Mutating a nanobody against a VOC domain-containing protein

The target was a VOC domain-containing protein: MTQYPRTFSHIGLSVPNVDAAVEFYSKVMGFYVIMPPTDVTEDDSDIGVMCTDVFGPEWRKLRIAHMATGDRVGIELFEFDGNYPPENNMDFRRNGTFHFCIQDPDVEGLVQKIVAAGGKQRMPIRYYYPGEKPYRMVYVEDPFGIVFELYSHSYELTYSSGAYNS

The starting nanobody, numbered sequentially along its chain: QVQLQESGGGLVQPGGSLRLSCIASGRTSSIINMGWFRQVPGKERTFVSGIALSDDDTYYVNSVKGRFTISRDRAKNTVYLQMNSLKPEDTAVYYCAAVLRYEVDRYWGQGTQVTVSS

Modelled complex:
């Protein structure tokens, strides 16, 4: 066989202020910085041409930071010029990605810190096997309105026990 | 059922200082977070500062870091916002906010006006 299972490399987040986003994701979420916020402009440099291939013309400028989670998955934070409305991005009827999930055994404690930092808790913390297992989940927002989940336990463990049949 | 009462707003010149206070009453033992938001007419309330009551960890929006300090008095169920080096862009109605254990929505105070004007 010439194929192999691929691994998850990173996600990108569009944020209205990359300095503030780096601070939130490092101080609150514990992610570490690989490359701090760096300016990139729409020009004829190698990186400028690459970005134009990605975004098309008239992106003008951006700032980008590169971070990693505790499991070494990359988080790219992009700040484009322009005005960002403070709306959540949970548009679950639109085709495409609408959330990601971070694991922390202390879901309750992490929610408290997210909210204290200006984020939101979107729902009560729920159990997948109430009365039987400690597996918990919750949807939250970062301070910029980006929606994500918190899981107390691994994805595989949570769903290998018949979560929808209880 | 938590009630929040702010005080300490007013008119101040640029570079001046104010100290806001927020007293919580009611089911205060259930409060897990307190903080401050501000609102300019025609815009949504925006986060200014917060404190997690479990460990007193503090958080600030970038525009106020180094100028504002949030603190609390555990015995009095009171949160303070010390506002130094005030700028005209800090002009807003400031709201105290609290989140209770097992509840999602924030409780809000009535708001206190802060005006920074030359």

All the structures and binding effects here were computed, and none was measured.

1. With p.Leu100Val, the nanobody was predicted to bind less avidly than the starting design, our first incumbent. Leu100, in CDR3, had no regular contact with the target, and the valine mutant could not be placed with confidence. So the contacts offered no explanation, although a shorter, β-branched side chain may have changed how the loop sat.

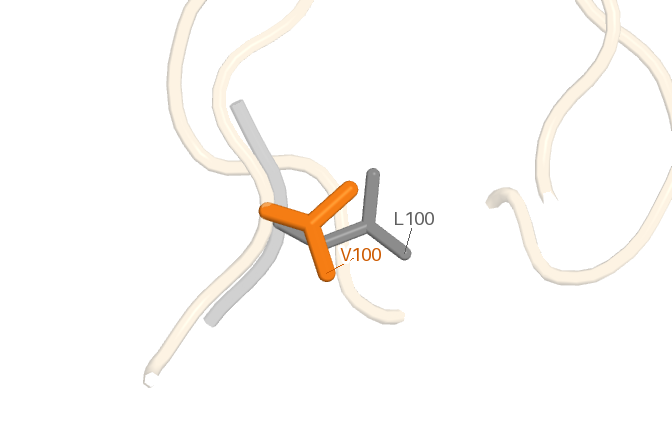
The p.Leu100Val mutant laid onto the earlier pose, old side chain gray and new one orange, with no target residue (blue elsewhere) near enough to draw. In every panel, a dashed line is a polar contact in that particular model; the text follows the consensus of the predictions, so the two can differ.

2. Next came p.Leu53Asn + p.Asp57Ser + p.Tyr59Leu, all in CDR2, and the predicted verdict was a loss. Leu53 had no lasting contact, but Asp57 had formed a salt bridge with the target's Lys113, and Tyr59 had lain across the target's helical residues Lys27, Val28, Ala116 and Ala117. The mutant had no reliable pose. Giving up a charge and a broad ring could both have hurt, but we could not divide the blame.

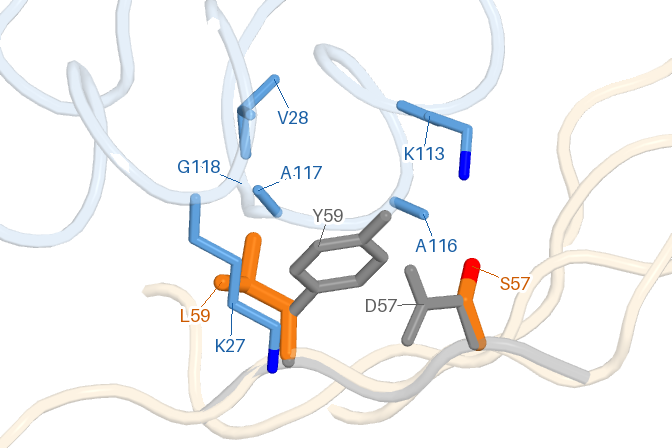
The p.Asp57Ser and p.Tyr59Leu mutations laid onto the earlier pose, by target Lys27, Val28, Lys113, Ala116 and Ala117.

3. Against the incumbent, p.Ile51Thr came out weaker in predicted binding. This CDR2 isoleucine only grazed the target's Ala116, and the mutant's placement was uncertain. Position 51 usually faces into a nanobody's own fold, so a polar threonine may have weakened the loop's support.

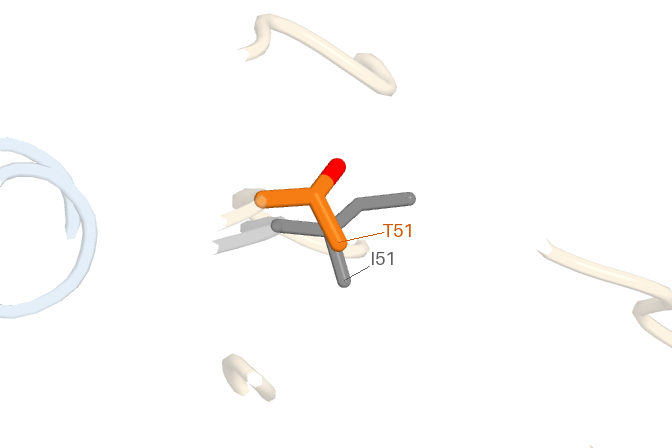
The p.Ile51Thr site, with no target residue close enough to show.

4. The p.Asp55Glu mutant was compared with the incumbent, and its predicted binding was judged worse. Asp55, in CDR2, had also been paired with the target's Lys113, and with glutamate no dependable pose emerged. Notice that the charge stayed the same and the side chain grew by just one methylene. That suggested the carboxylate's reach mattered too.

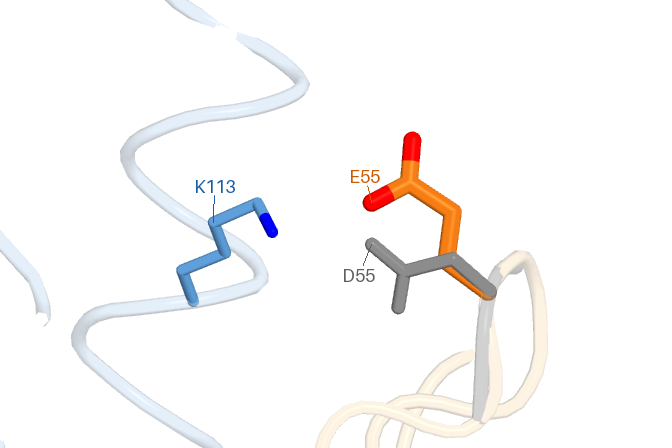
The p.Asp55Glu mutant laid onto the earlier pose, beside target Lys113.

5. With p.Glu103Tyr, the nanobody was expected to hold the target less tightly. Glu103, in CDR3, had only brushed the target's Gln121, and the tyrosine mutant found no convincing pose. So marginal a contact explained little; either the lost charge or the added bulk might have been responsible.

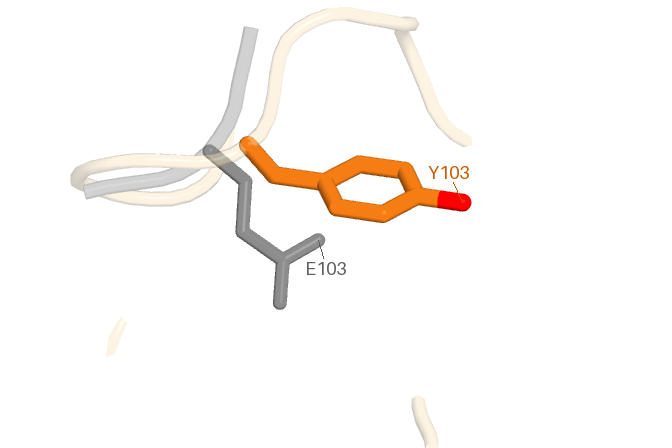
The p.Glu103Tyr mutant laid onto the earlier pose, with no target residue in drawing range.

6. For p.Arg101Glu, the predicted verdict was a large gain, and this mutant became the incumbent. Neither arginine nor glutamate at this CDR3 position kept up any contact with the target, so the contacts could not tell us why. Perhaps reversing the charge suited a site that included the target's Lys27, Lys113 and Arg122, or perhaps it helped the loop hold its shape.

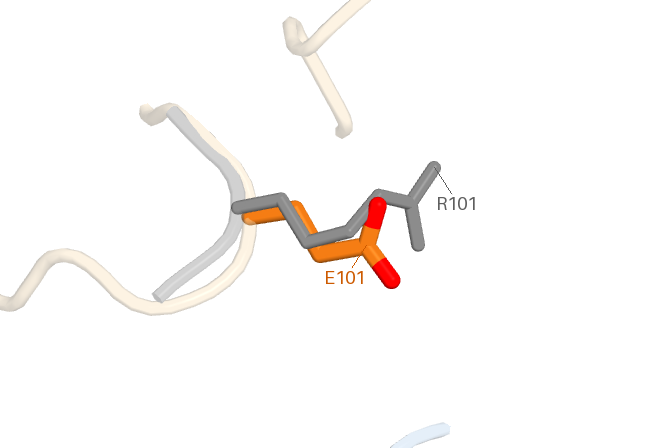
The p.Arg101Glu site, with no target residue near enough to appear.

7. Set against the new incumbent, p.Ile32Phe was far weaker in predicted binding. Ile32, in CDR1, had rested on the target's Gln112. Phenylalanine kept that contact and added a backbone hydrogen bond to the same residue, while the nanobody's Asn33 picked up the target's Val115. More contacts, then, did not mean a better design. One reading was that the large, greasy ring sat poorly against a polar glutamine.

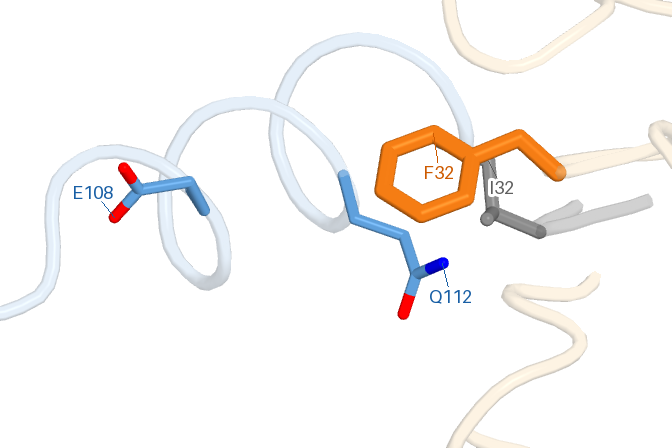
The p.Ile32Phe mutation with target Glu108 and Gln112.

8. The p.Ala52Gly + p.Ser54Thr + p.Asp57Asn mutant was assessed next, and its predicted binding was judged far worse. In CDR2, position 52 still only skimmed the target's Ala116, and position 54 its Gln112. But neutral Asn57 lost the salt bridge to the target's Lys113, and the nanobody's unchanged Asp55 lost its own as well. Those lost charge pairs were the likeliest cause, though a flexible glycine might also have loosened the loop.

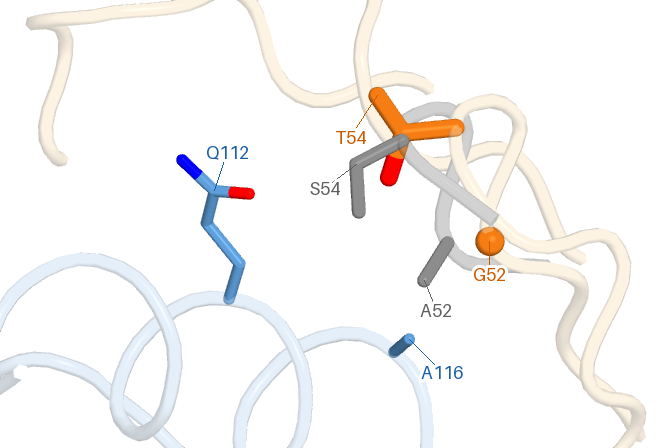
The p.Ala52Gly and p.Ser54Thr mutations near target Gln112 and Ala116.

9. With p.Ile32Thr, the nanobody was predicted to bind more avidly, and the mutant took over as incumbent, keeping Glu101. Threonine leaned on the target's Gln112 as isoleucine had, and the gain came even though the nanobody's Asn33 lost a hydrogen bond to the Gln112 backbone. Taken with phenylalanine, this suggested that a smaller, more polar side chain suited this spot.

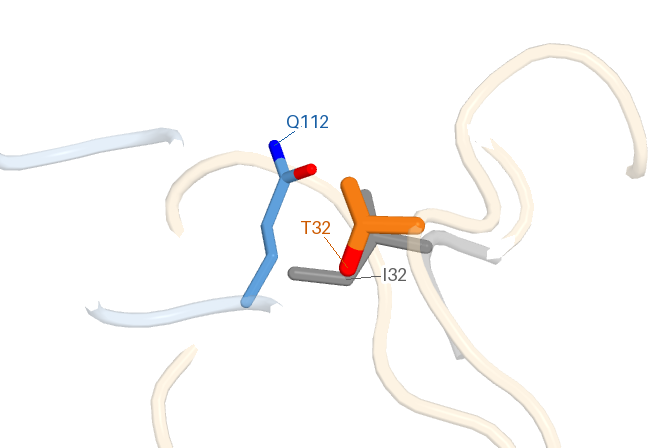
The p.Ile32Thr mutation against target Gln112.

10. Then came p.Tyr59Leu on its own, and the predicted verdict was a heavy loss. Tyrosine had covered the target's Lys27, Val28, Ala116 and Ala117; with leucine, no trustworthy pose was found. Leucine is hydrophobic, but it probably could not span that patch as a flat ring did. This mutation may therefore have contributed to the loss in mutant 2.

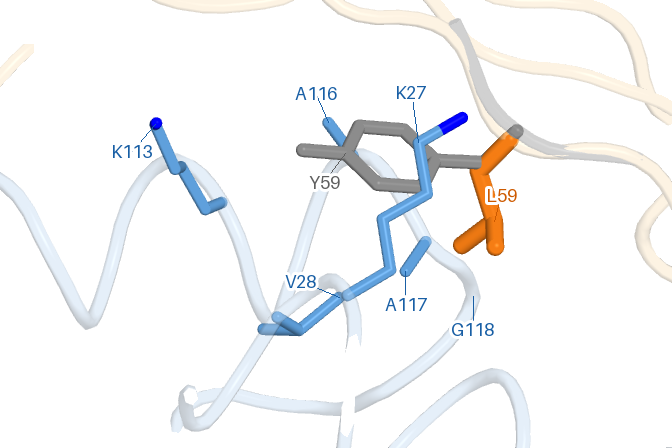
The p.Tyr59Leu mutant laid onto the earlier pose, facing target Lys27, Val28, Ala116 and Ala117.

11. Relative to the incumbent, p.Gly50Arg was much weaker in predicted binding. Gly50, in CDR2, had sat just within reach of the target's Ala116. Arginine pressed on the target's Val115 and hydrogen-bonded to its Gly119 backbone, but the whole nanobody took a different pose. Presumably the original arrangement had no room for so long a side chain.

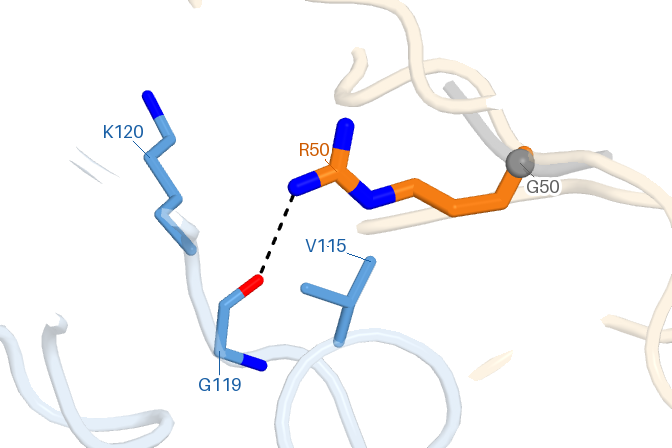
The p.Gly50Arg mutation with the old nanobody laid onto the new pose, by target Val115, Gly119 and Lys120.

12. The p.Asn33Thr + p.Ala52Thr + p.Tyr59Phe mutant was evaluated, and its predicted binding was judged better, making it the incumbent. In CDR1, Thr33 kept asparagine's contact with the target's Ala116 and added Gln112. Thr52 lay against the target's Lys113, as alanine had in the outgoing incumbent. Phe59 covered everything tyrosine had and also reached Lys113, while the nanobody's Asp57 gained a salt bridge to the target's Lys27. The ring's hydroxyl seemed dispensable, and the fit may have become snugger, but no single mutation could be credited.

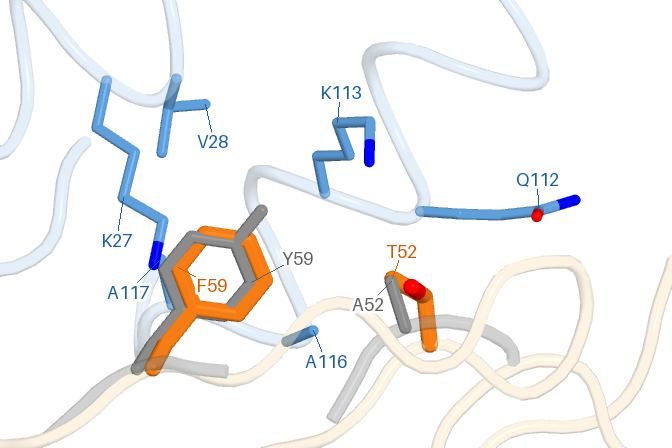
The p.Ala52Thr and p.Tyr59Phe mutations among target Lys27, Val28, Gln112, Lys113, Ala116 and Ala117.

13. With p.Thr32Ile + p.Thr33Asn + p.Thr52Val, binding was expected to weaken. Ile32 still met the target's Gln112, and Val52 its Lys113. Asn33 stayed on the target's Ala116 but swapped packing against Gln112 for a hydrogen bond to that residue's backbone. Elsewhere, the nanobody's Val104 gained the target's Arg122, while its Asp57 lost the bridge to Lys27. That lost bridge and the return to isoleucine were both plausible causes, which this mutant could not separate.

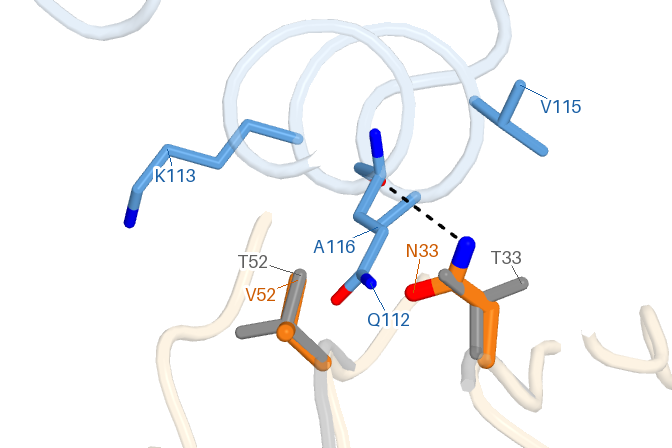
The p.Thr33Asn and p.Thr52Val mutations with target Gln112, Lys113, Val115 and Ala116.

14. For p.Phe59Trp, the predicted verdict was a loss. Tryptophan kept phenylalanine's contacts with the target's Val28, Lys113, Ala116 and Ala117, but not with Lys27. That lysine also lost its salt bridge to the nanobody's Asp57 and its hydrogen bond to the Thr58 backbone. Being aromatic was apparently not enough, and the larger ring may have pushed these partners apart.

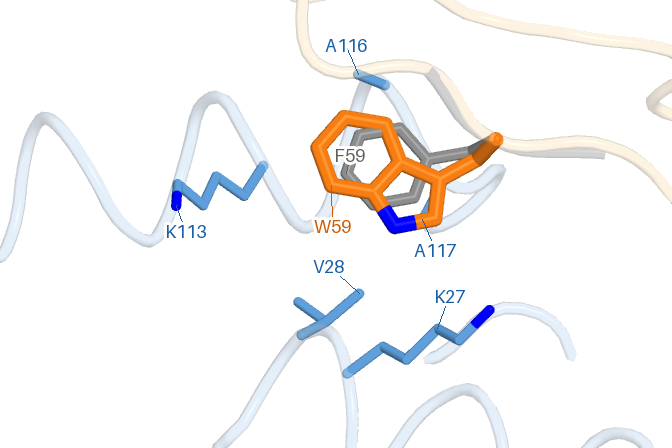
The p.Phe59Trp mutation with target Lys27, Val28, Lys113, Ala116 and Ala117.

15. Compared with the incumbent, p.Phe59Glu + p.Val104Ser + p.Arg106Ile was far weaker in predicted binding. Phe59 had covered the helical patch. In CDR3, Val104 had nestled against the target's Gln121, Met123 and Pro124, and Arg106 had hydrogen-bonded to the backbone of its Val115 and Gly119. The mutant yielded no credible pose. It put a charge on a largely nonpolar patch, shrank a hydrophobic contact and removed a hydrogen-bond donor, and any of these could have hurt.

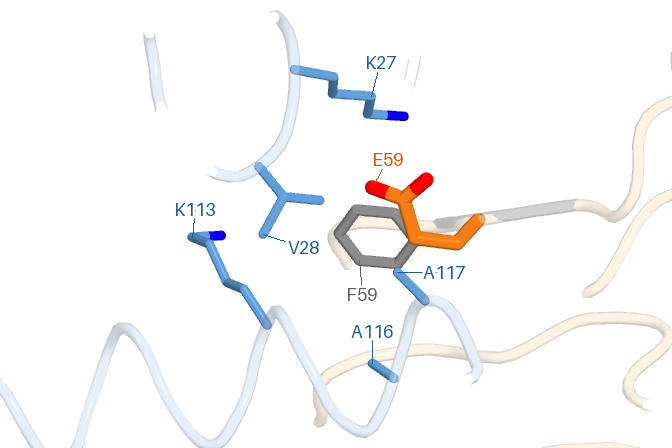
The p.Phe59Glu mutation laid onto the earlier pose, by target Lys27, Val28, Lys113, Ala116 and Ala117.

The best design overall was mutant 12, carrying p.Ile32Thr + p.Asn33Thr + p.Ala52Thr + p.Tyr59Phe + p.Arg101Glu. Its interface was modelled with confidence, and its predicted binding was far better than at the start.

Its sequence was: QVQLQESGGGLVQPGGSLRLSCIASGRTSSITTMGWFRQVPGKERTFVSGITLSDDDTFYVNSVKGRFTISRDRAKNTVYLQMNSLKPEDTAVYYCAAVLEYEVDRYWGQGTQVTVSS

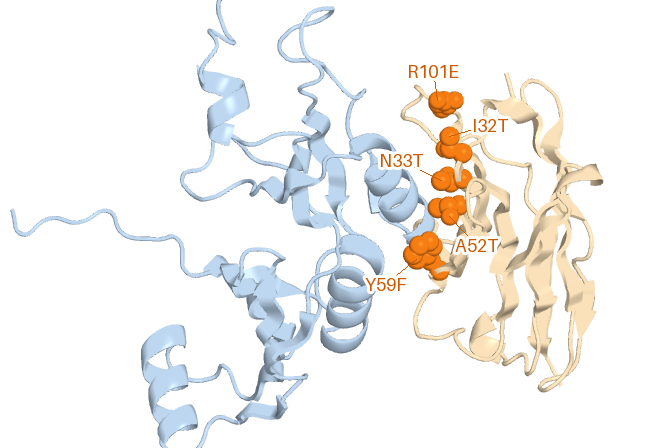
The final complex, target pale blue and nanobody pale orange, with side chains that differ from the start as orange spheres.

So what did this target want? The predictions favored a single aromatic ring at nanobody position 59, spread over the target's Lys27, Val28, Ala116 and Ala117. Beside it they favored short acidic side chains, with Asp55 and Asp57 meeting the target's Lys113 and Asp57 also reaching Lys27. They preferred a small polar threonine at 32, against the target's Gln112, and glutamate over arginine at 101, despite no steady contact there. Threonines at 33 and 52 were supported only as a package with Phe59.

In CDR3, hydrophobic Val104 and the hydrogen-bond donor Arg106 carried the other side of the interface, though neither was tested alone. Never mutated were the nanobody's Phe47, on the target's Ala116 to Gly118; Thr58, bonded through its backbone to Lys27; Asn62, on Ala20; and Lys65, paired with Glu23.

The predictions argued against bulk at nanobody positions 32 and 50, leucine or tryptophan at 59, and a longer acid at 55, and more tentatively against losing the charge at 57. They also favored keeping Ile51, Leu100 and Glu103, even though these made little or no contact with the target.